# Designing a minibinder for tubulin-specific chaperone A

The target is tubulin-specific chaperone A from Sphaeroforma arctica JP610.

Target sequence: MDSTLKAITIQTGVVKRLTRDMRMYTEEEVAEVKIYDQWKADGVDEYKLRQQANVVEETRAMIPHTKNRLDDQIESLAALLLVPGYEDTEQVKTAKEVLLLAQERADMVTK

Starting minibinder: PPPSPPSREEYRRRIIAELREQIRPLAARLRALRAARRAGGGPGAREIFEEIIQVRIELAEEMDIYEQAADELMLEAQ

Co-folded model of the target and the binder:
Amino acid sequence: MDSTLKAITIQTGVVKRLTRDMRMYTEEEVAEVKIYDQWKADGVDEYKLRQQANVVEETRAMIPHTKNRLDDQIESLAALLLVPGYEDTEQVKTAKEVLLLAQERADMVTK
Amino acid sequence: PPPSPPSREEYRRRIIAELREQIRPLAARLRALRAARRAGGGPGAREIFEEIIQVRIELAEEMDIYEQAADELMLEAQ
């Protein structure tokens, strides 16, 4: 495989995995907040409620760091796609699809 | 000097072993920090939280390196 096509394939995987991570953290935060809110309404003991708050805070803190990494890797992949001569390859077609989804996910997080 | 290149499997095993050695102390540190958080809610709670986040970031970075190395090995096998 051509070295440019290898680079595109590797970078596509990097972007795809970071997009998955962003989705994972955002979905986990929603789920963890729902647990917290339910436990608060149920009057669960304060120590247990605090441990759930810690879980929420950890997940929230991961989101901006993961977005920064995703933004960087989106830029790198986009730069690779500017190399002429590969436009009709399956690697570039896949990379464009992954890049579009990654940008949509990254844009869901407030700057 | 005779060349002795590692086989693809030997190289992969080395990469995995190196990443495990980098991951193991981070995982142990994370467990210790979470235990400390559970045991005490004292003046150090903010520092413990910040260190937990830093360790989680480092773990995520090491896992990304592992997965990228695995992808690179798969492409070289083709």

All structures and changes in binding described here were predicted by computation, and none was confirmed by measurement.

## Design 1: Arg34Ile and Arg37Met

Swapping Arg34Ile and Arg37Met into the starting binder sharply decreased predicted affinity. Both arginines, on the binder's first helix, had formed salt bridges with target Glu58, and Arg37 had also rested against target Asn54. The variant had no reliable bound structure, plausibly because hydrophobic side chains cannot balance the glutamate's negative charge.

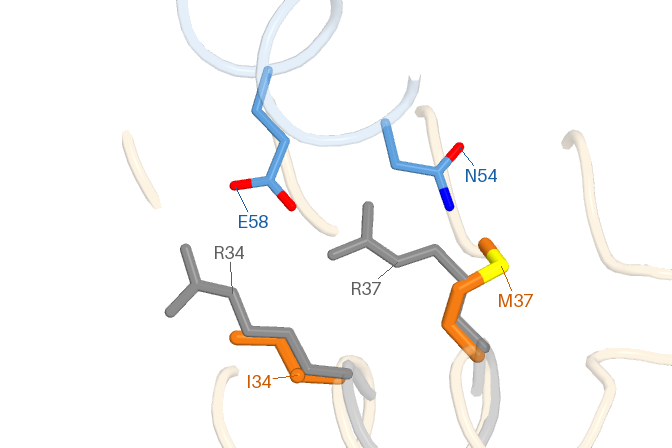
Arg34Ile and Arg37Met overlaid on the earlier pose near target Asn54 and Glu58, with old side chains gray, new ones orange and target residues blue. These views use one predicted model apiece and draw its polar contacts as dashes; some don't hold up in repeat predictions, and the text doesn't count them.

## Design 2: Arg56Gln and Ile57Val

With Arg56Gln and Ile57Val on its second helix, the binder ranked far below the start. Neutral Gln56 kept the arginine's contact with target Met62 but lost its salt bridge to Glu58. The smaller Val57 still touched target His65 but no longer reached Met62. Either the lost charge or the thinner packing could have been responsible.

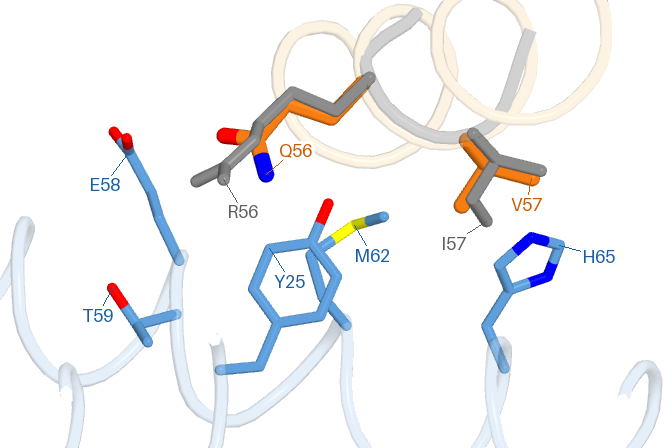
Arg56Gln and Ile57Val with target Tyr25, Glu58, Thr59, Met62 and His65.

## Design 3: Arg56Phe and Gln68Asn

Arg56Phe with Gln68Asn was predicted to be very damaging. Phenylalanine could not replace the arginine's ionic bond to target Glu58, and asparagine was a carbon shorter than the glutamine that had lain against target Ile10. No dependable pose emerged to show which mattered more.

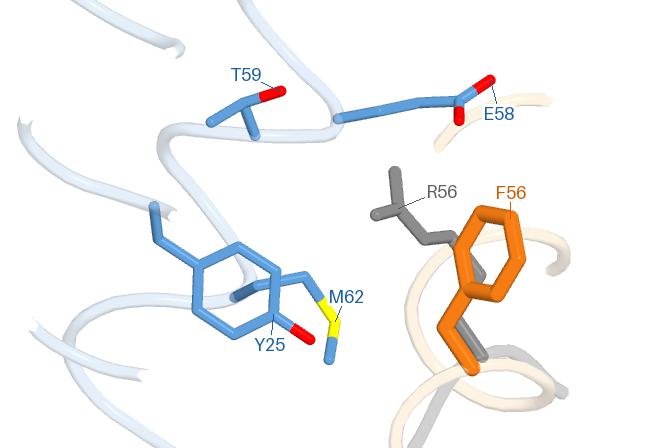
Arg56Phe overlaid on the earlier pose beside target Tyr25, Glu58, Thr59 and Met62.

## Design 4: Arg56Thr and Glu61Lys

The swaps Arg56Thr and Glu61Lys came out far behind the start in the prediction, with the binder's placement uncertain. Threonine lacked the length and charge with which Arg56 had engaged target Met62 and Glu58. Binder Glu61 had only grazed target Arg69, but a lysine there may have added repulsion.

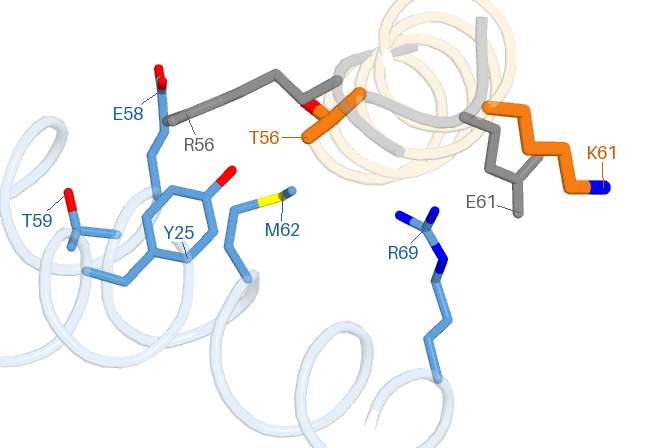
Arg56Thr and Glu61Lys overlaid on the earlier pose near target Glu58, Met62 and Arg69.

## Design 5: Arg38Met and Ile52Pro

Predicted affinity decreased with Arg38Met and Ile52Pro. Binder Arg38 had made a backbone hydrogen bond with target Tyr47, whereas Met38 found no lasting partner. Pro52 only brushed target Glu58, where isoleucine had packed, and proline tends to distort a helix. New contacts, including those from binder Arg56 to target Glu28 and Thr59, apparently did not compensate.

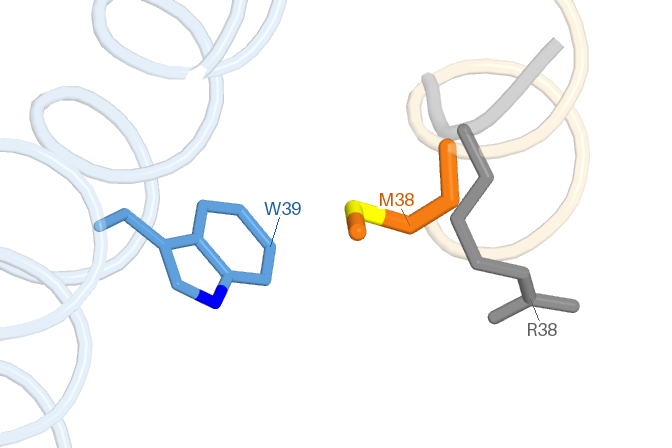
Arg38Met near target Trp39, with the old binder overlaid on the new pose.

## Design 6: Phe49Tyr, Arg56Trp, Glu67Lys and Gln68Tyr

Combining Phe49Tyr, Arg56Trp, Glu67Lys and Gln68Tyr ranked far lower than the start. Trp56 gave up the charge that had paired with target Glu58, while Lys67 reversed the one that had paired with target Arg17 and Arg20. The tyrosines replaced residues lying against target Glu57, Glu58 and Ile10. The charge changes were likely suspects, but no trustworthy complex was obtained.

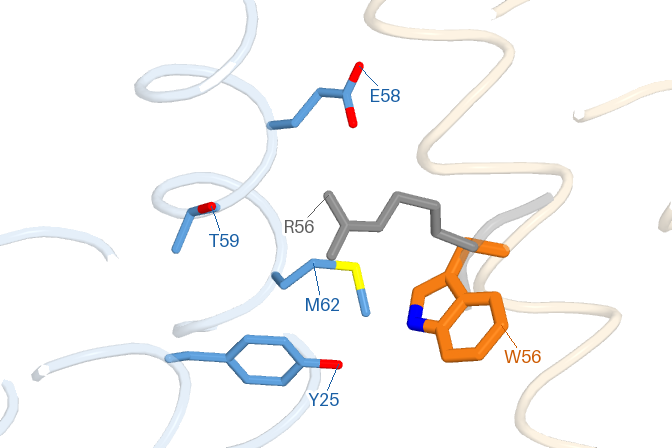
Arg56Trp overlaid on the earlier pose beside target Tyr25, Glu58, Thr59 and Met62.

## Design 7: Arg37Phe and Leu75Gln

Arg37Phe and Leu75Gln together caused a large drop in predicted affinity and left the binding mode unresolved. Phe37 removed a salt bridge to target Glu58. Near the end of the binder's second helix, Leu75 had nestled among target Met1, Lys6, Thr9 and Ile10, a largely nonpolar surface that probably suited glutamine less well.

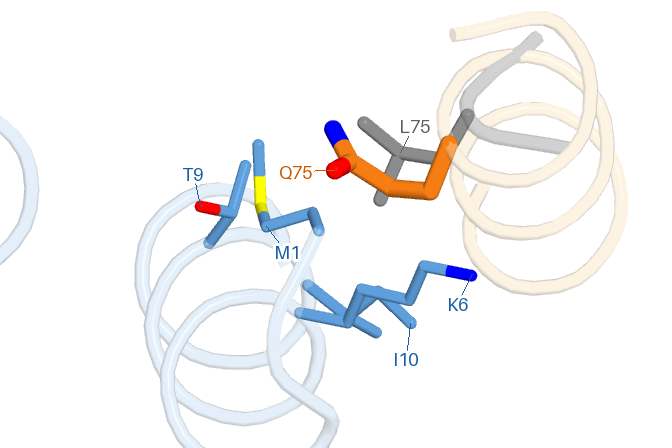
Leu75Gln with target Met1, Lys6, Thr9 and Ile10.

## Design 8: Phe49Tyr and Asp64Glu

Phe49Tyr and Asp64Glu together increased predicted affinity, and this design became the running best. Binder Asp64 had paired with target Arg69 but sat close to the like charge of target Asp21. The longer Glu64 instead lay against target Val14 and bridged to Arg17, which binder Glu67 stopped pairing with.

Tyr49 kept the ring's contact with target Glu57 and traded Glu58 for Asn54. Elsewhere, binder Arg37 left Asn54, and binder Arg56 gained a salt bridge to target Glu28. Relief of repulsion at position 64 was a plausible benefit, though neither swap was tested alone.

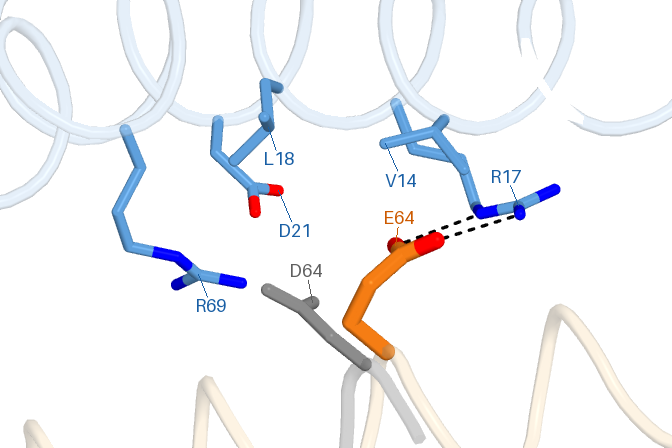
Asp64Glu with target Val14, Arg17, Leu18, Asp21 and Arg69.

## Design 9: Arg37Ile, Glu61Tyr, Glu64Phe and Leu75Trp

Built on design 8, the set Arg37Ile, Glu61Tyr, Glu64Phe and Leu75Trp ranked far lower. The aromatic residues all found partners: Tyr61 met target Arg69, Phe64 covered target Val14, Leu18, Arg69 and Gln73, and Trp75 kept the leucine's neighbors. However, Ile37 lost the arginine's bonds to target Gln51 and Glu58, and position 64 lost its salt bridge to Arg17. Extra packing seemingly could not offset these losses, even with binder Glu67 pairing with Arg17 again.

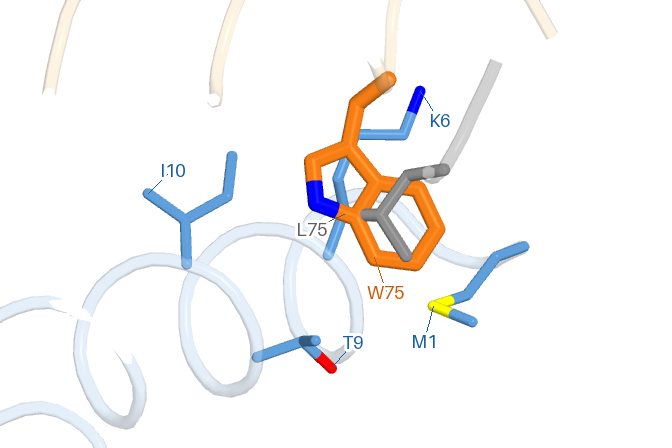
Leu75Trp with target Met1, Lys6, Thr9 and Ile10.

## Design 10: Tyr49Phe and Glu72Asp

Tyr49Phe with Glu72Asp came out behind the running best in the prediction. Phe49 stayed on target Glu57 but left Asn54, which binder Arg37 picked up. The shorter Asp72 formed a salt bridge with target Lys6 but gave up the glutamate's packing on Ile10. An exposed ion pair may have been poor payment for that nonpolar contact.

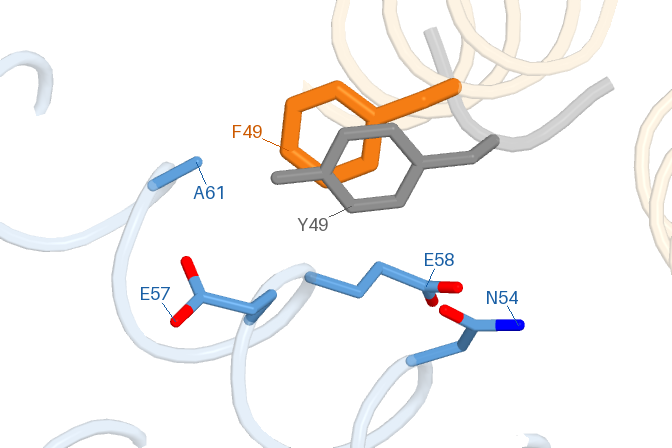
Tyr49Phe with target Asn54, Glu57, Glu58 and Ala61.

## Design 11: Glu61Leu and Leu75Val

Predicted affinity fell steeply with Glu61Leu and Leu75Val. Leu61 settled against target His65, which the glutamate had only skimmed. Val75 still touched target Lys6 and Thr9 but fell short of Met1 and Ile10. Binder Glu67 and Glu76 gained salt bridges, so the result suggested that hydrophobic reach at position 75 counted for more, although the swap at 61 may have contributed.

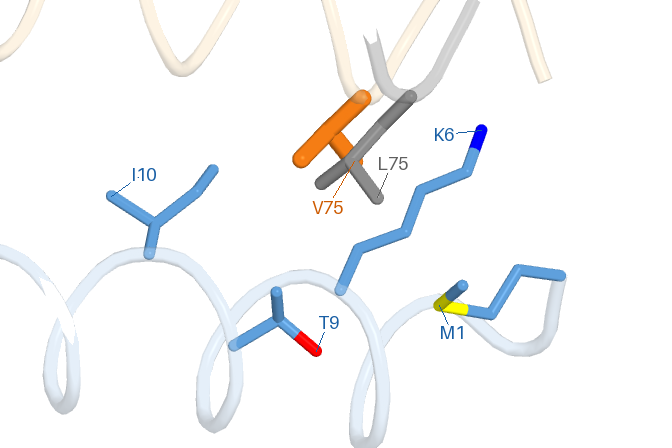
Leu75Val with target Met1, Lys6, Thr9 and Ile10.

## Design 12: Arg38Gln, Gly41Ser, Ile52Glu and Glu64Met

The swaps Arg38Gln, Gly41Ser, Ile52Glu and Glu64Met were predicted to be highly damaging, and no convincing pose was found. In the running best, Arg38 and the loop residue Gly41 had made little contact with the target. The likelier causes were Glu52, which put a negative charge where isoleucine had touched target Glu58, and Met64, which could not form a salt bridge with target Arg17.

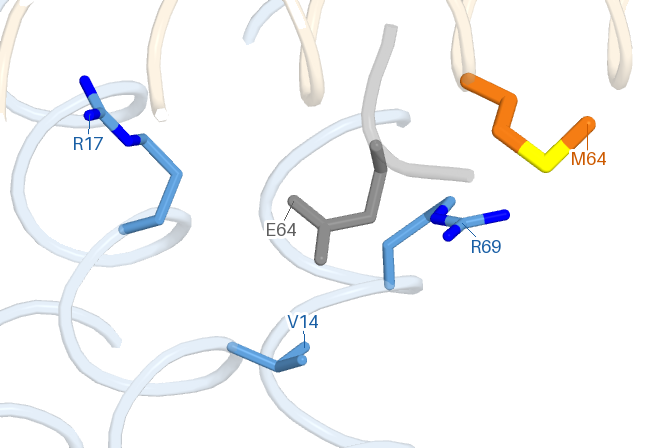
Glu64Met with target Val14, Arg17 and Arg69.

## Design 13: Arg56His and Glu64Arg

A binder carrying Arg56His and Glu64Arg ranked far below the running best and could not be placed reliably. Histidine, shorter and mostly neutral, was a poor substitute for an arginine that had bridged target Glu28 and Glu58. Arg64 brought a positive charge to the site facing target Arg17, probably turning attraction into repulsion.

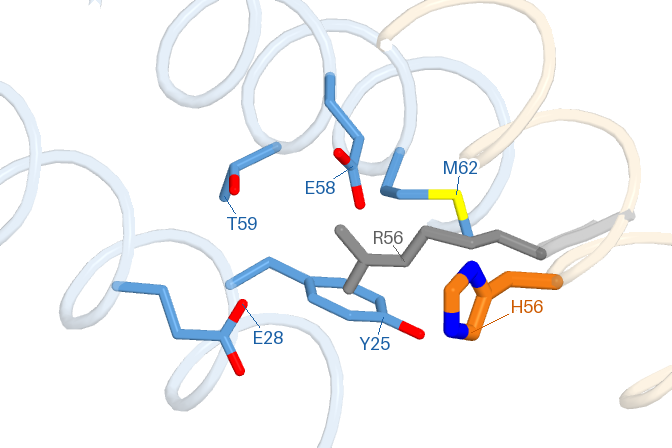
Arg56His overlaid on the earlier pose beside target Tyr25, Glu28, Glu58, Thr59 and Met62.

## Design 14: Arg38Asn and Glu67Ala

Arg38Asn and Glu67Ala were predicted to be tolerated, ranking about level with design 8, which remained the running best. Neither residue at binder position 38 held a stable contact, and Ala67 touched target Arg17 as the glutamate had. With binder Glu64 already pairing with Arg17, the charge at 67 appeared dispensable.

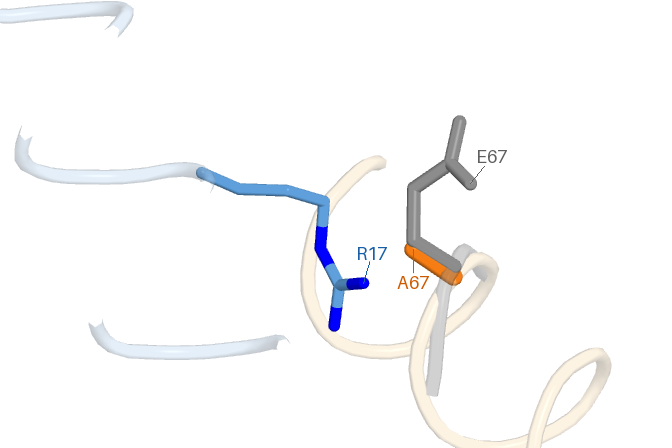
Glu67Ala with target Arg17.

## Design 15: Arg34Asn and Arg56Gln

Arg34Asn plus Arg56Gln came out well behind in the prediction, by a large margin and without a credible bound structure. Both binder arginines had paired with target Glu58, and Arg56 with Glu28 too. Amides can donate hydrogen bonds, but these were shorter and uncharged, so polarity alone seemed insufficient here.

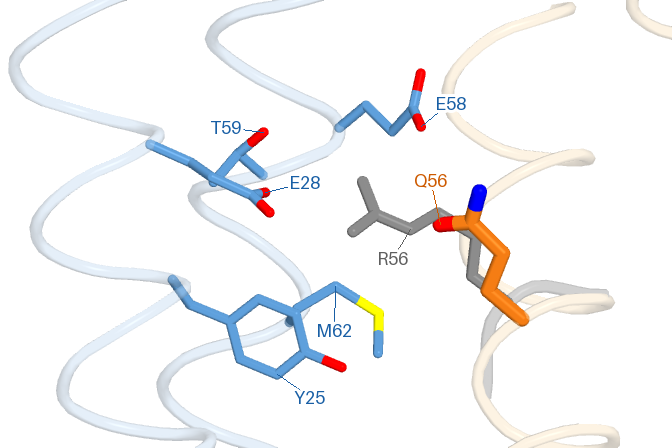
Arg56Gln overlaid on the earlier pose beside target Tyr25, Glu28, Glu58, Thr59 and Met62.

## Design 16: Arg37Glu, Ile52Gln, Arg56Val and Ile57Tyr

With Arg37Glu, Ile52Gln, Arg56Val and Ile57Tyr, predicted affinity decreased greatly. Around target Glu58, the binder reversed one positive charge, removed another and made a nonpolar neighbor polar. Tyr57 also added bulk where isoleucine had fitted against target Met62 and His65. The pose was too uncertain to separate these effects.

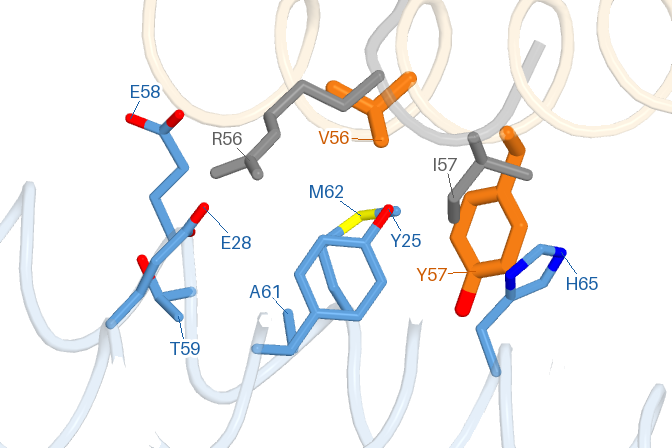
Arg56Val and Ile57Tyr overlaid on the earlier pose near target Glu28, Glu58, Met62 and His65.

## Design 17: Tyr49Phe, Glu67Gly, Glu72His and Ala77Leu

Tyr49Phe, Glu67Gly, Glu72His and Ala77Leu were together predicted to be advantageous, replacing design 8 as the running best. Phe49 lay against target Glu57 and Ala61, leaving Asn54 to binder Arg37. His72 kept the contact with target Ile10 that Asp72 had lost in design 10, which also carried Phe49.

Gly67 scarcely reached target Arg17, Leu77 made no lasting contact, and binder Arg56 lost its bridge to Glu28 and its packing on Glu58. The contacts did not clearly explain the gain, and no single swap could be credited.

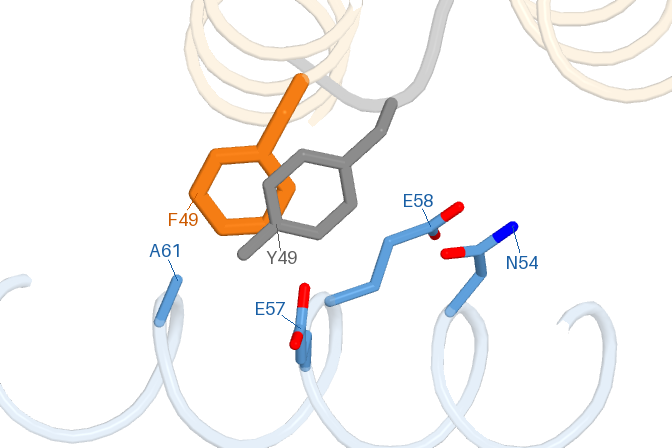
Tyr49Phe with target Asn54, Glu57, Glu58 and Ala61.

## Design 18: Leu59Ile and Glu62Ala

Adding Leu59Ile and Glu62Ala left predicted affinity about unchanged, and the swaps were not kept. Neither position on the binder's second helix engaged the target before or after, which fitted the neutral result.

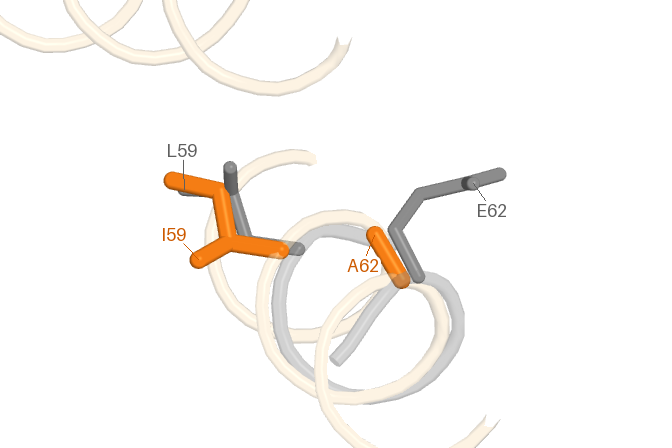
Leu59Ile and Glu62Ala, with no target residue close enough to be drawn.

## What the predictions favor against this target

Design 17 was the best overall, ranking far above the start with a confidently predicted interface. It carried Asp64Glu, Glu67Gly, Glu72His and Ala77Leu, with position 49 back to phenylalanine.

Final sequence: PPPSPPSREEYRRRIIAELREQIRPLAARLRALRAARRAGGGPGAREIFEEIIQVRIELAEEMEIYGQAADHLMLELQ

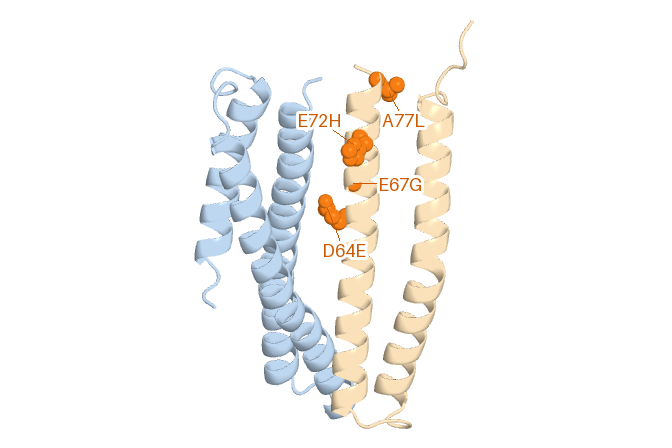
The final complex, with the target pale blue, the binder pale orange and side chains that differ from the start as orange spheres.

The predictions favored long, positive side chains around target Glu58, supplied by binder Arg34, Arg37 and Arg56. Every design that replaced any of them ranked far lower, although always with other swaps present. Beside them, the best design kept aromatic Phe49 and hydrophobic Ile52, Ile53 and Ile57 along the target helix from Glu57 to His65.

Target Arg17 was best served by acidic partners, binder Glu64 and Asp71. Next to these, the predictions favored side chains large enough to cover nonpolar surface: binder Gln68 on target Ile10 and Val14, His72 on Ile10, and Leu75 across Met1, Lys6, Thr9 and Ile10. Binder positions 38, 59, 62 and 77 accepted substitutions, and 67 accepted small neutral residues.

On this evidence, the changes to avoid are removing positive charge or adding negative charge near target Glu58, losing the acid at binder position 64, putting proline within the second helix, and shortening the side chains that reach target Ile10.